The target was PaREP6, from Thermoproteota.

Target sequence: MRGVELGGKWARFKEETRELRRRLADWEFIRSQPPRIRAALELYVETGDVRLACRISGLKLEAFVRLSKKAGIPTGL

Starting minibinder: MSPEELRRLAEVVERFIPQFKRAFPEEGTDLSTPKGRLAAMILFKVYLEEQGYPPEVKEEGLRMLEEELRARA

Predicted starting complex, target first:
Amino acid sequence: MRGVELGGKWARFKEETRELRRRLADWEFIRSQPPRIRAALELYVETGDVRLACRISGLKLEAFVRLSKKAGIPTGL
Amino acid sequence: MSPEELRRLAEVVERFIPQFKRAFPEEGTDLSTPKGRLAAMILFKVYLEEQGYPPEVKEEGLRMLEEELRARA
Repeated sequence: MRGVELGGKWARFKEETRELRRRLADWEFIRSQPPRIRAALELYVETGDVRLACRISGLKLEAFVRLSKKAGIPTGL
Repeated sequence: MSPEELRRLAEVVERFIPQFKRAFPEEGTDLSTPKGRLAAMILFKVYLEEQGYPPEVKEEGLRMLEEELRARA
């Protein structure tokens, strides 16, 4: 019972944080970025996976994190 | 879309897959995984937008890619 309840809360938490990233993201800024960077930021919004998105971007992690903050994407969600 | 346009779009889709694999060979971007497939779909969407394809062609190209990735999963 508790495992099922925790699993459901985990899934709901992940969906809520994805929705939050989608709502807070500055889509005008994201669309203005070079194609590779735009795809990476969109991937970050959808997955919350900074390492994966950073890899797609081709940027160093520090640079990608700074860019994602400029894009309004909450860190750590 | 004409039959010729559909054939050309299918060729773009088929060429994209090995290009993605060459660009992103790491395990985290592997097309056998949901995250790897999502990354490929988003990159292809952006590519089609940059090429200036109309929305209906973009939607068809994404459908073709999704179908091809599912068939390979």

Every structure and every effect on binding described here came from computation, and none from measurement.

## Trial 1: Serine at 49

The first edit was p.Glu49Ser, in the binder's second helix, where the glutamate formed a salt bridge with target Arg38. Predicted affinity was far lower than for the starting design, which remained the current lead. No reliable bound arrangement emerged. Serine, short and neutral, probably could not replace a carboxylate reaching out to the arginine.

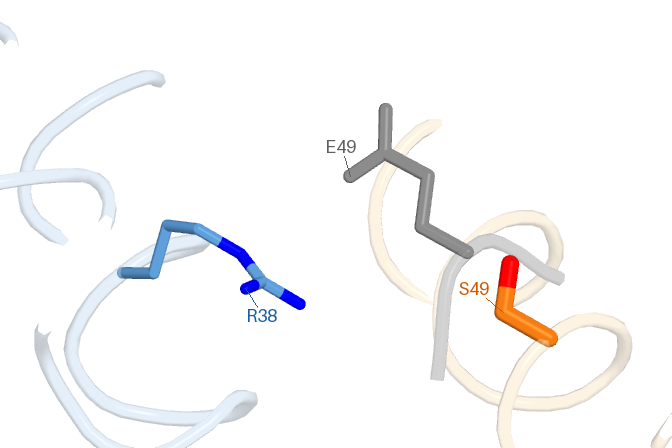
The p.Glu49Ser edit beside target Arg38, with the old side chain in gray, the new one in orange and the target residue in blue. Throughout, dashed lines are the polar contacts of just the one model drawn; the discussion ignores those that don't recur across predictions.

## Trial 2: Glutamine at 50

Next door, p.Glu50Gln changed a residue that rested against target Pro35 and also paired with Arg38. The variant ranked lower and was dropped. Its placement on the target was uncertain. Glutamine kept roughly the same shape, so it may have given up the charge attraction without offering anything in return.

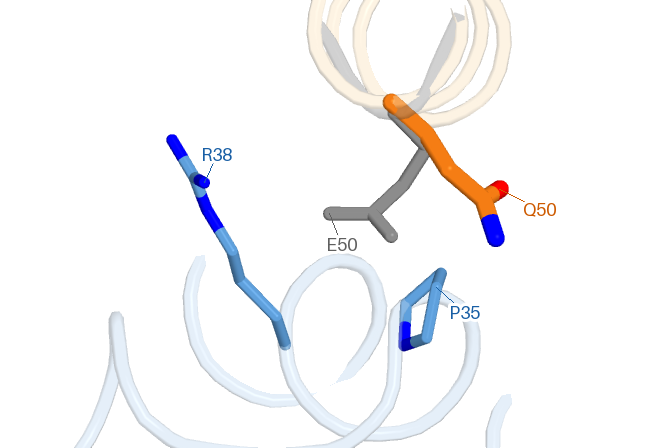
The p.Glu50Gln edit with target Pro35 and Arg38.

## Trial 3: Arginine at 49

With p.Glu49Arg, a positive side chain replaced an acidic partner of target Arg38. This was a far poorer predicted binder than the current lead. It could not be positioned with confidence, and the likely reason was that an attraction had become a repulsion between two arginines.

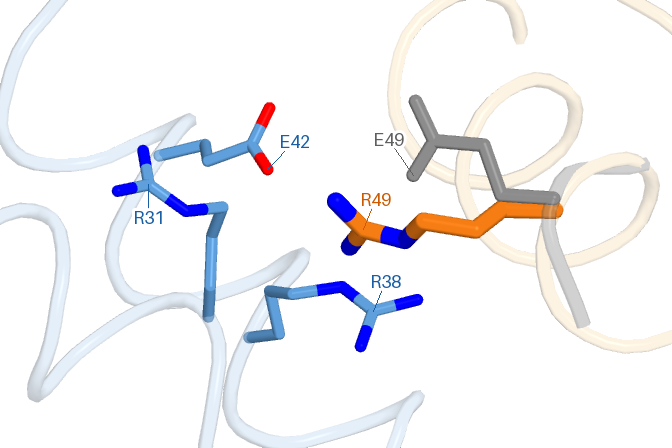
The p.Glu49Arg variant laid onto the earlier design's pose, with target Arg31, Arg38 and Glu42.

## Trial 4: Isoleucine at 49

The edit p.Glu49Ile put a branched hydrocarbon in place of the same glutamate, the one bridging to target Arg38. It ranked far lower, with no dependable model of the complex. A hydrophobic side chain was apparently no substitute for a negative charge opposite the arginine.

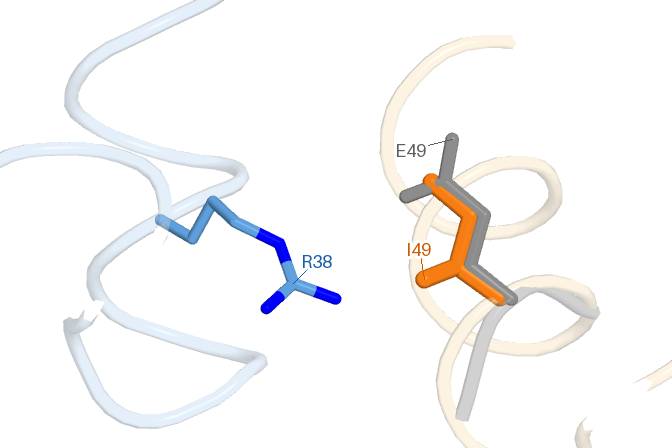
The p.Glu49Ile variant superimposed on the earlier design's pose, with target Arg38.

## Trial 5: Lysine at 50

Then p.Glu50Lys reversed the charge of the residue that touched target Pro35 and paired with Arg38. The edit was predicted to be severely damaging, and the binding geometry was left unresolved. A positive charge near the arginine could explain why lysine fared worse than neutral glutamine had.

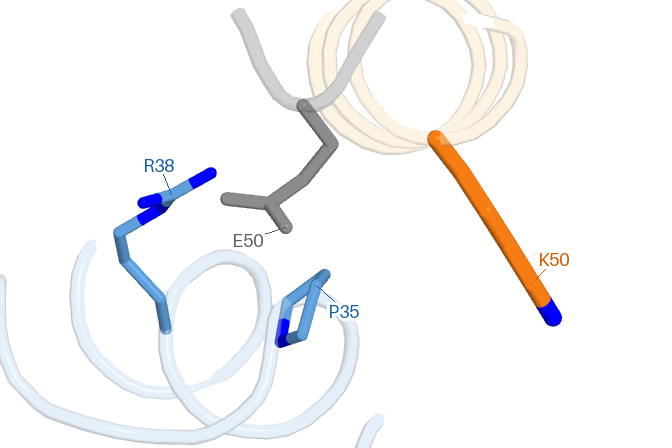
The p.Glu50Lys edit beside target Pro35 and Arg38.

## Trial 6: Serine at 35

Toward the other end of the second helix, p.Lys35Ser shortened a residue that formed a salt bridge with target Asp49 and lay against Leu52. The edit was predicted to be tolerated, ranking about level with the current lead, but was not carried forward. Serine lost the bridge and only grazed target Leu52. That suggested this ion pair contributed little overall, as often happens when water competes well for both charges.

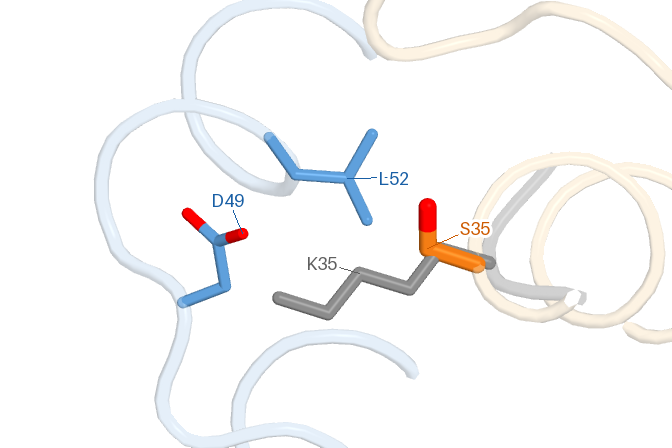
The p.Lys35Ser edit with target Asp49 and Leu52.

## Trial 7: Aspartate at 39

The edit p.Ala39Asp added size and charge to a small second-helix residue nestled against target Leu43. The variant was predicted to bind worse. It also docked differently, with the aspartate touching target Met1 and forming a salt bridge with Lys9. The original hydrophobic site probably could not accommodate the larger, charged group, and the new contacts did not make up for the move.

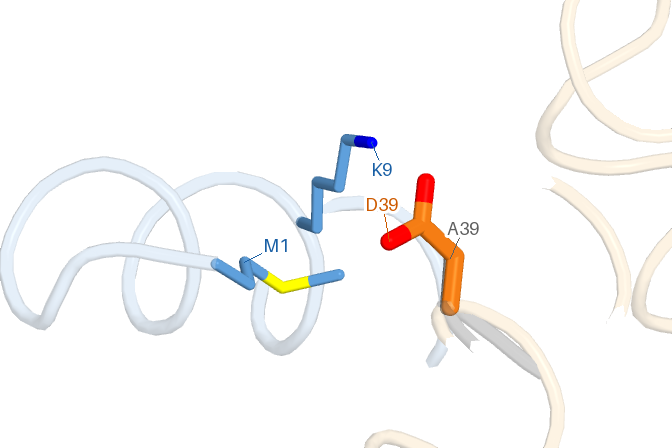
The p.Ala39Asp edit with target Met1 and Lys9, the old binder laid onto the new pose.

## Trial 8: Valine at 39

At the same position, p.Ala39Val kept the side chain facing target Leu43 nonpolar while adding two methyl groups. Predicted affinity was much lower, and no convincing complex was obtained. The space seemed too tight for a branched residue, although valine's weaker preference for helices may also have mattered.

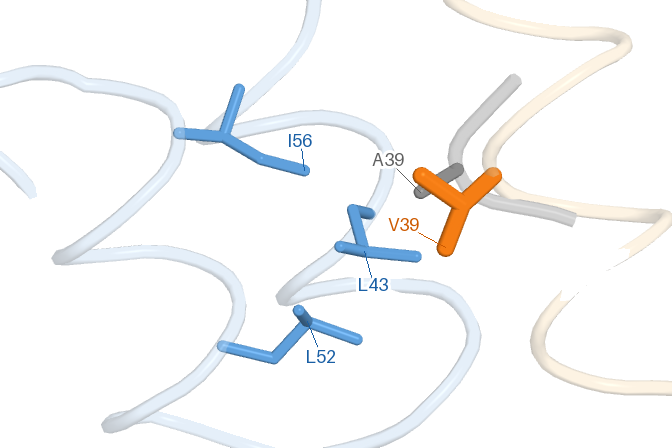
The p.Ala39Val edit among target Leu43, Leu52 and Ile56.

## Trial 9: Lysine at 38

One residue earlier, p.Leu38Lys replaced a leucine that also leaned on target Leu43. This design ranked far below the current lead, still the starting sequence. Its contacts could not be read reliably, but a charged amine was presumably a poor partner for the target's leucine.

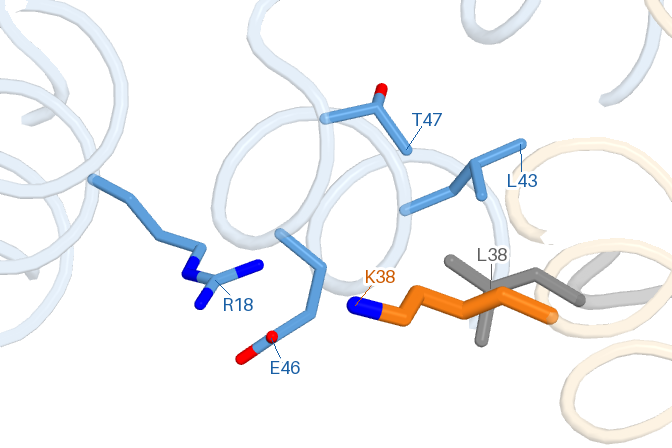
The p.Leu38Lys edit with target Arg18, Leu43, Glu46 and Thr47.

## Trial 10: Histidine at 50

The edit p.Glu50His brought an imidazole ring to the position that met target Pro35 and bridged to Arg38. The result was a better predicted binder, and it became the current lead. Histidine stayed against the proline without the salt bridge, while binder Leu43 lost its contact with target Ile56. The bridge at position 50 was therefore dispensable in the model. Flat aromatic rings often sit favorably on proline, which may have more than repaid the loss.

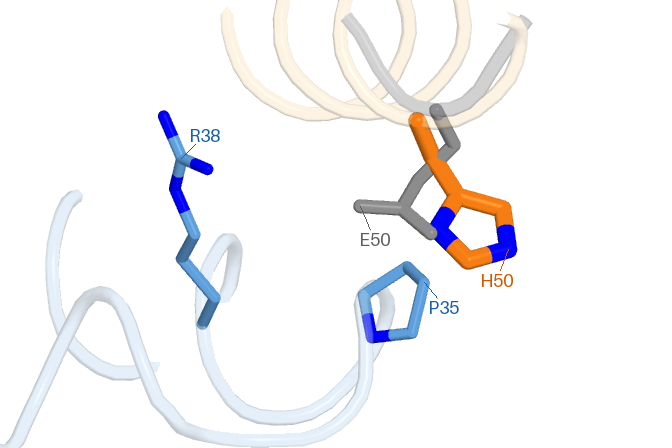
The p.Glu50His edit next to target Pro35 and Arg38.

## Trial 11: Tryptophan at 29, asparagine at 35

Two edits came together, p.Thr29Trp and p.Lys35Asn. Binder Thr29, in a loop, just brushed target Leu52, Arg55 and Ile56, while Lys35 paired with target Asp49 and touched Leu52. The combination was predicted to bind much worse than the current lead and had no well-defined position on the target. The earlier tolerance of serine at 35 made crowding by tryptophan a plausible suspect, but neither edit was tested alone.

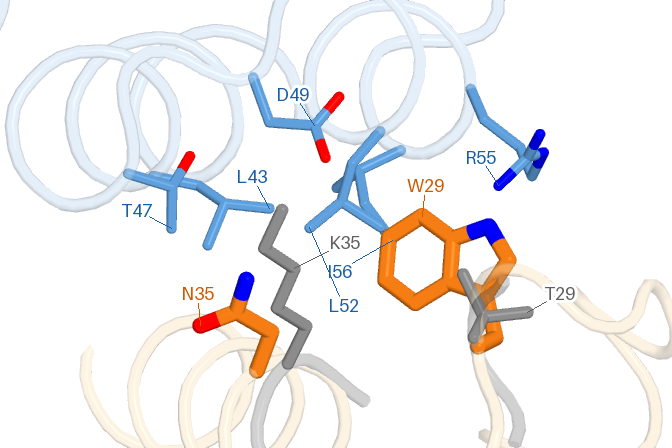
The p.Thr29Trp and p.Lys35Asn variant laid onto the earlier design's pose, with target Leu43, Thr47, Asp49, Leu52, Arg55 and Ile56.

## Trial 12: Phenylalanine at 49

With p.Glu49Phe, an aromatic ring replaced the glutamate still paired with target Arg38. The variant ranked far lower, and its mode of binding was unclear. Although aromatic rings can stack on arginine, this one apparently could not stand in for the salt bridge, any more than serine, arginine or isoleucine had.

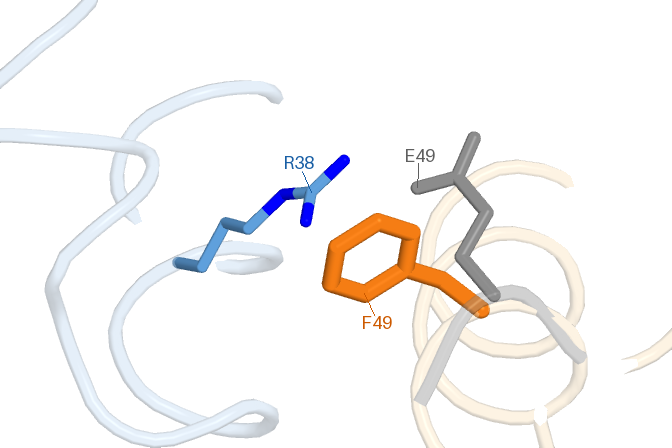
The p.Glu49Phe variant overlaid on the earlier design's pose, with target Arg38.

## Trial 13: Leucine at 50

The edit p.His50Leu exchanged the ring lying on target Pro35 for an aliphatic side chain. It was predicted to be strongly damaging, and no trustworthy arrangement was found. Hydrophobicity alone seemed insufficient here; histidine's flat shape, its polarity or both may have suited the site.

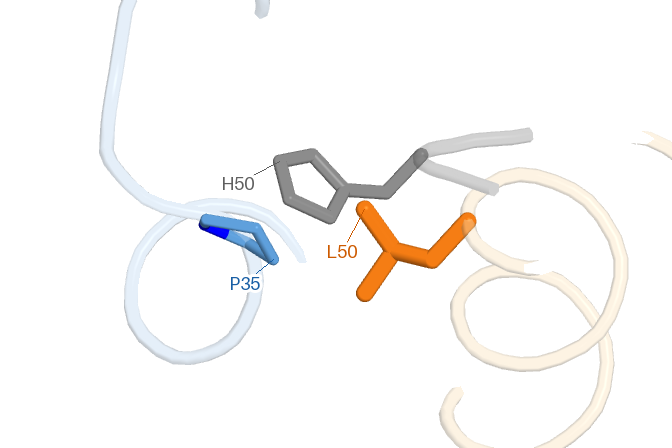
The p.His50Leu edit beside target Pro35.

## Trial 14: Asparagine at 38

Next, p.Leu38Asn placed a small amide where leucine met target Leu43. This gave a much poorer predicted binder, without a settled docking position. Both a charged and a neutral polar replacement had now been costly, suggesting that the nonpolar contact between the two leucines mattered.

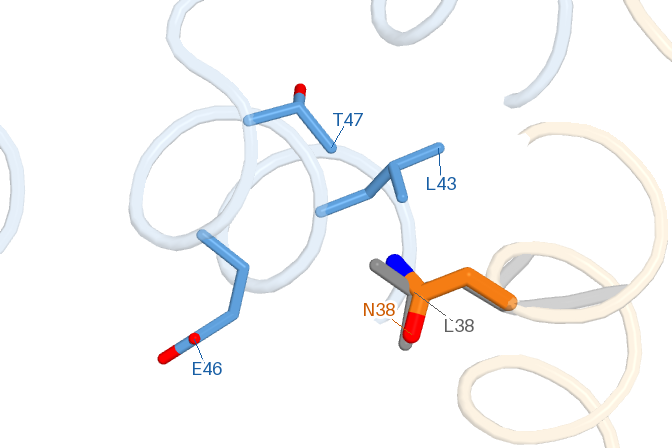
The p.Leu38Asn variant laid onto the earlier design's pose, with target Leu43, Glu46 and Thr47.

## Trial 15: Isoleucine at 39

The edit p.Ala39Ile enlarged an alanine that, in the current lead, touched both target Leu43 and Ile56. Predicted affinity was far lower, and the complex could not be modelled with confidence. Taken with aspartate and valine, this pointed to a limit on size that held even for hydrophobic side chains.

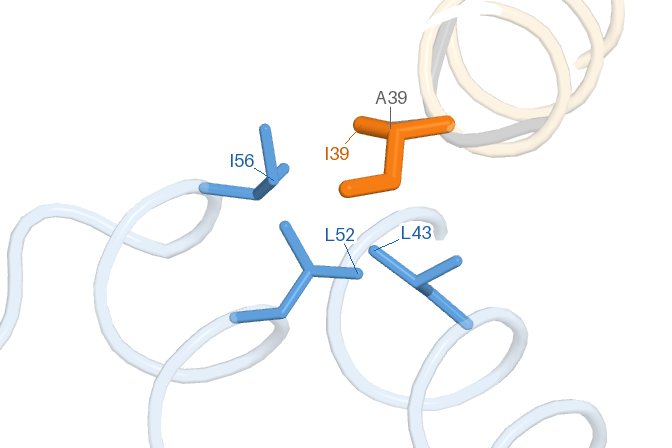
The p.Ala39Ile variant superimposed on the earlier design's pose, with target Leu43, Leu52 and Ile56.

## Trial 16: Glutamine at 26

In the loop before the second helix, p.Glu26Gln neutralized a residue lying against target Arg55. The variant ranked higher and became the current lead, carrying His50 with it. Glutamine kept the same contact. The glutamate had shown no salt bridge with the arginine, so there may have been little to lose, but the contacts did not explain the gain.

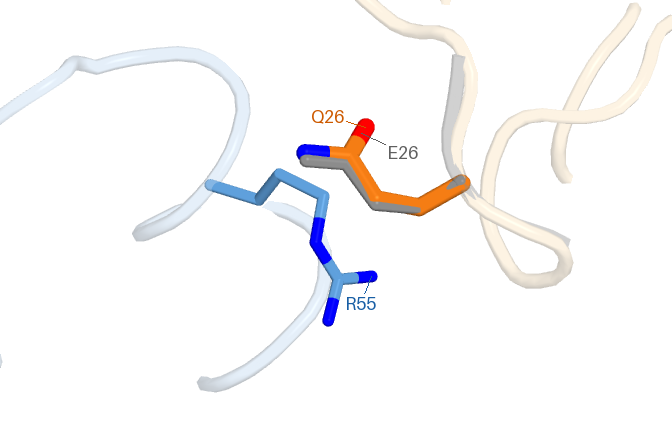
The p.Glu26Gln edit with target Arg55.

## Trial 17: Tryptophan at 43, histidine at 47

The edits p.Leu43Trp and p.Tyr47His lay about a turn apart on the second helix. Binder Leu43 touched target Ala39, whereas Tyr47 had no lasting contact with the target. Together they were predicted to bind far better, and both joined His50 and Gln26 in the current lead.

Trp43 now lay against target Arg36 and Ile56, and His47 reached target Pro35, while binder Ala39 lost its contact with target Ile56. The broad indole plausibly covered the arginine and isoleucine in a way leucine could not, and the histidine gave the proline another ring as a neighbor. Because the edits arrived together, neither could be given the credit alone.

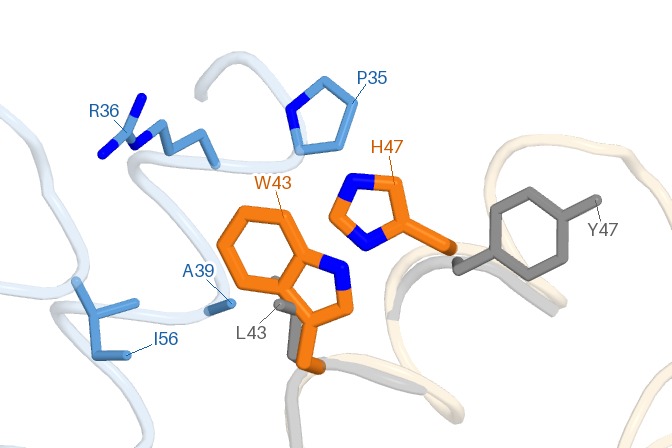
The p.Leu43Trp and p.Tyr47His edits with target Pro35, Arg36, Ala39 and Ile56.

## Trial 18: Tyrosine at 72

Near the end of the third helix, p.Arg72Tyr altered a residue with no persistent target contact. The design ranked lower than the current lead and was set aside. Tyrosine made no steady contact either, so the interface offered no explanation. An indirect effect on the binder's charge or helix stability was possible.

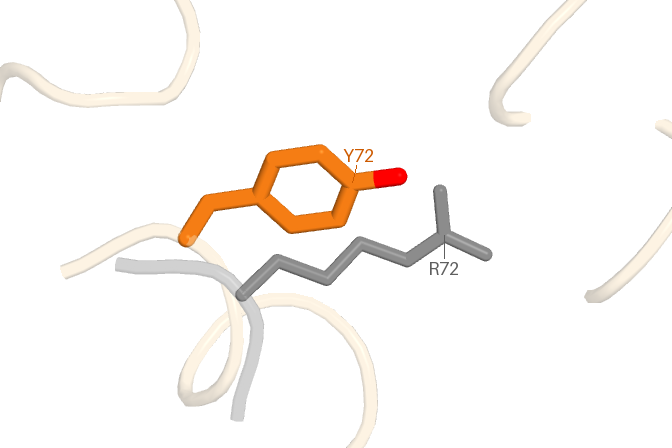
The p.Arg72Tyr edit, with no target residue close enough to be drawn.

## Trial 19: Glutamate at 18

In the first helix, p.Pro18Glu replaced a proline that did not consistently touch the target. The edit was predicted to be highly damaging and was not kept. Glutamate found no stable partner on the target, yet contacts shifted elsewhere. Binder Thr29 settled against target Leu52 and Arg55, and binder Ala39 regained target Ile56, while Gln26 left target Arg55 and His47 left target Pro35. The proline may have shaped the first helix in a way that positioned the binding surface.

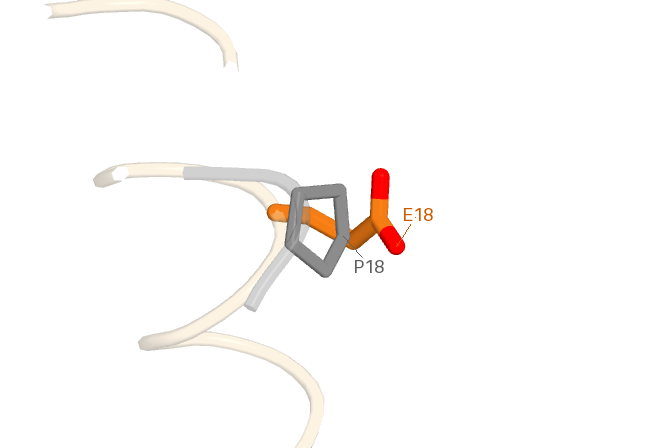
The p.Pro18Glu edit, with no target residue near enough to appear.

## The resulting design

The best design overall came from trial 17 and carried p.Glu26Gln, p.Leu43Trp, p.Tyr47His and p.Glu50His. It was a far better predicted binder than the starting design, with a confidently modelled interface.

Final sequence: MSPEELRRLAEVVERFIPQFKRAFPQEGTDLSTPKGRLAAMIWFKVHLEHQGYPPEVKEEGLRMLEEELRARA

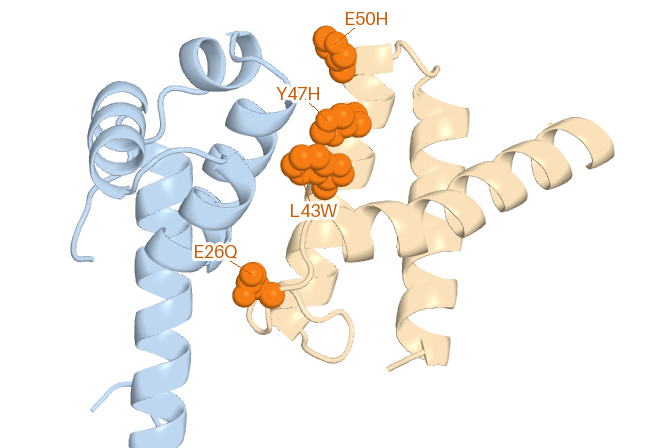
The whole final complex, with the target in pale blue, the binder in pale orange and the side chains that differ from the start as orange spheres.

## What the predictions favored

Against PaREP6, the predictions favored an interface carried mainly by the binder's second helix, with a closely fitted nonpolar middle. That meant a hydrophobic Leu38 and a small Ala39, both against target Leu43. Binder Ile42 lay across target Ala39, Glu42, Leu43 and Glu46, and binder Val46 met target Pro35, Arg38 and Ala39, though neither position was varied.

Around that middle, they favored rings: His50 on target Pro35 and, as a pair, Trp43 on target Arg36 and Ile56 with His47 on the proline. In the binder's loop, neutral Gln26 was preferred to glutamate beside target Arg55, and the unedited Phe24 shared the tryptophan's partners.

The salt bridges were unequal. Binder Glu49, opposite target Arg38, tolerated none of the replacements tried, whereas the bridges from Lys35 and Glu50 could be given up. Binder Lys45 paired with target Glu42 while lying near the like charge of Arg38, and its value went untested.

The predictions argued against removing the acid at binder position 49, putting polar residues at 38, exceeding alanine's size at 39, or using lysine, leucine or glutamine at 50. They also favored keeping Pro18 and Arg72 over the replacements tried, even though neither made steady contact with the target.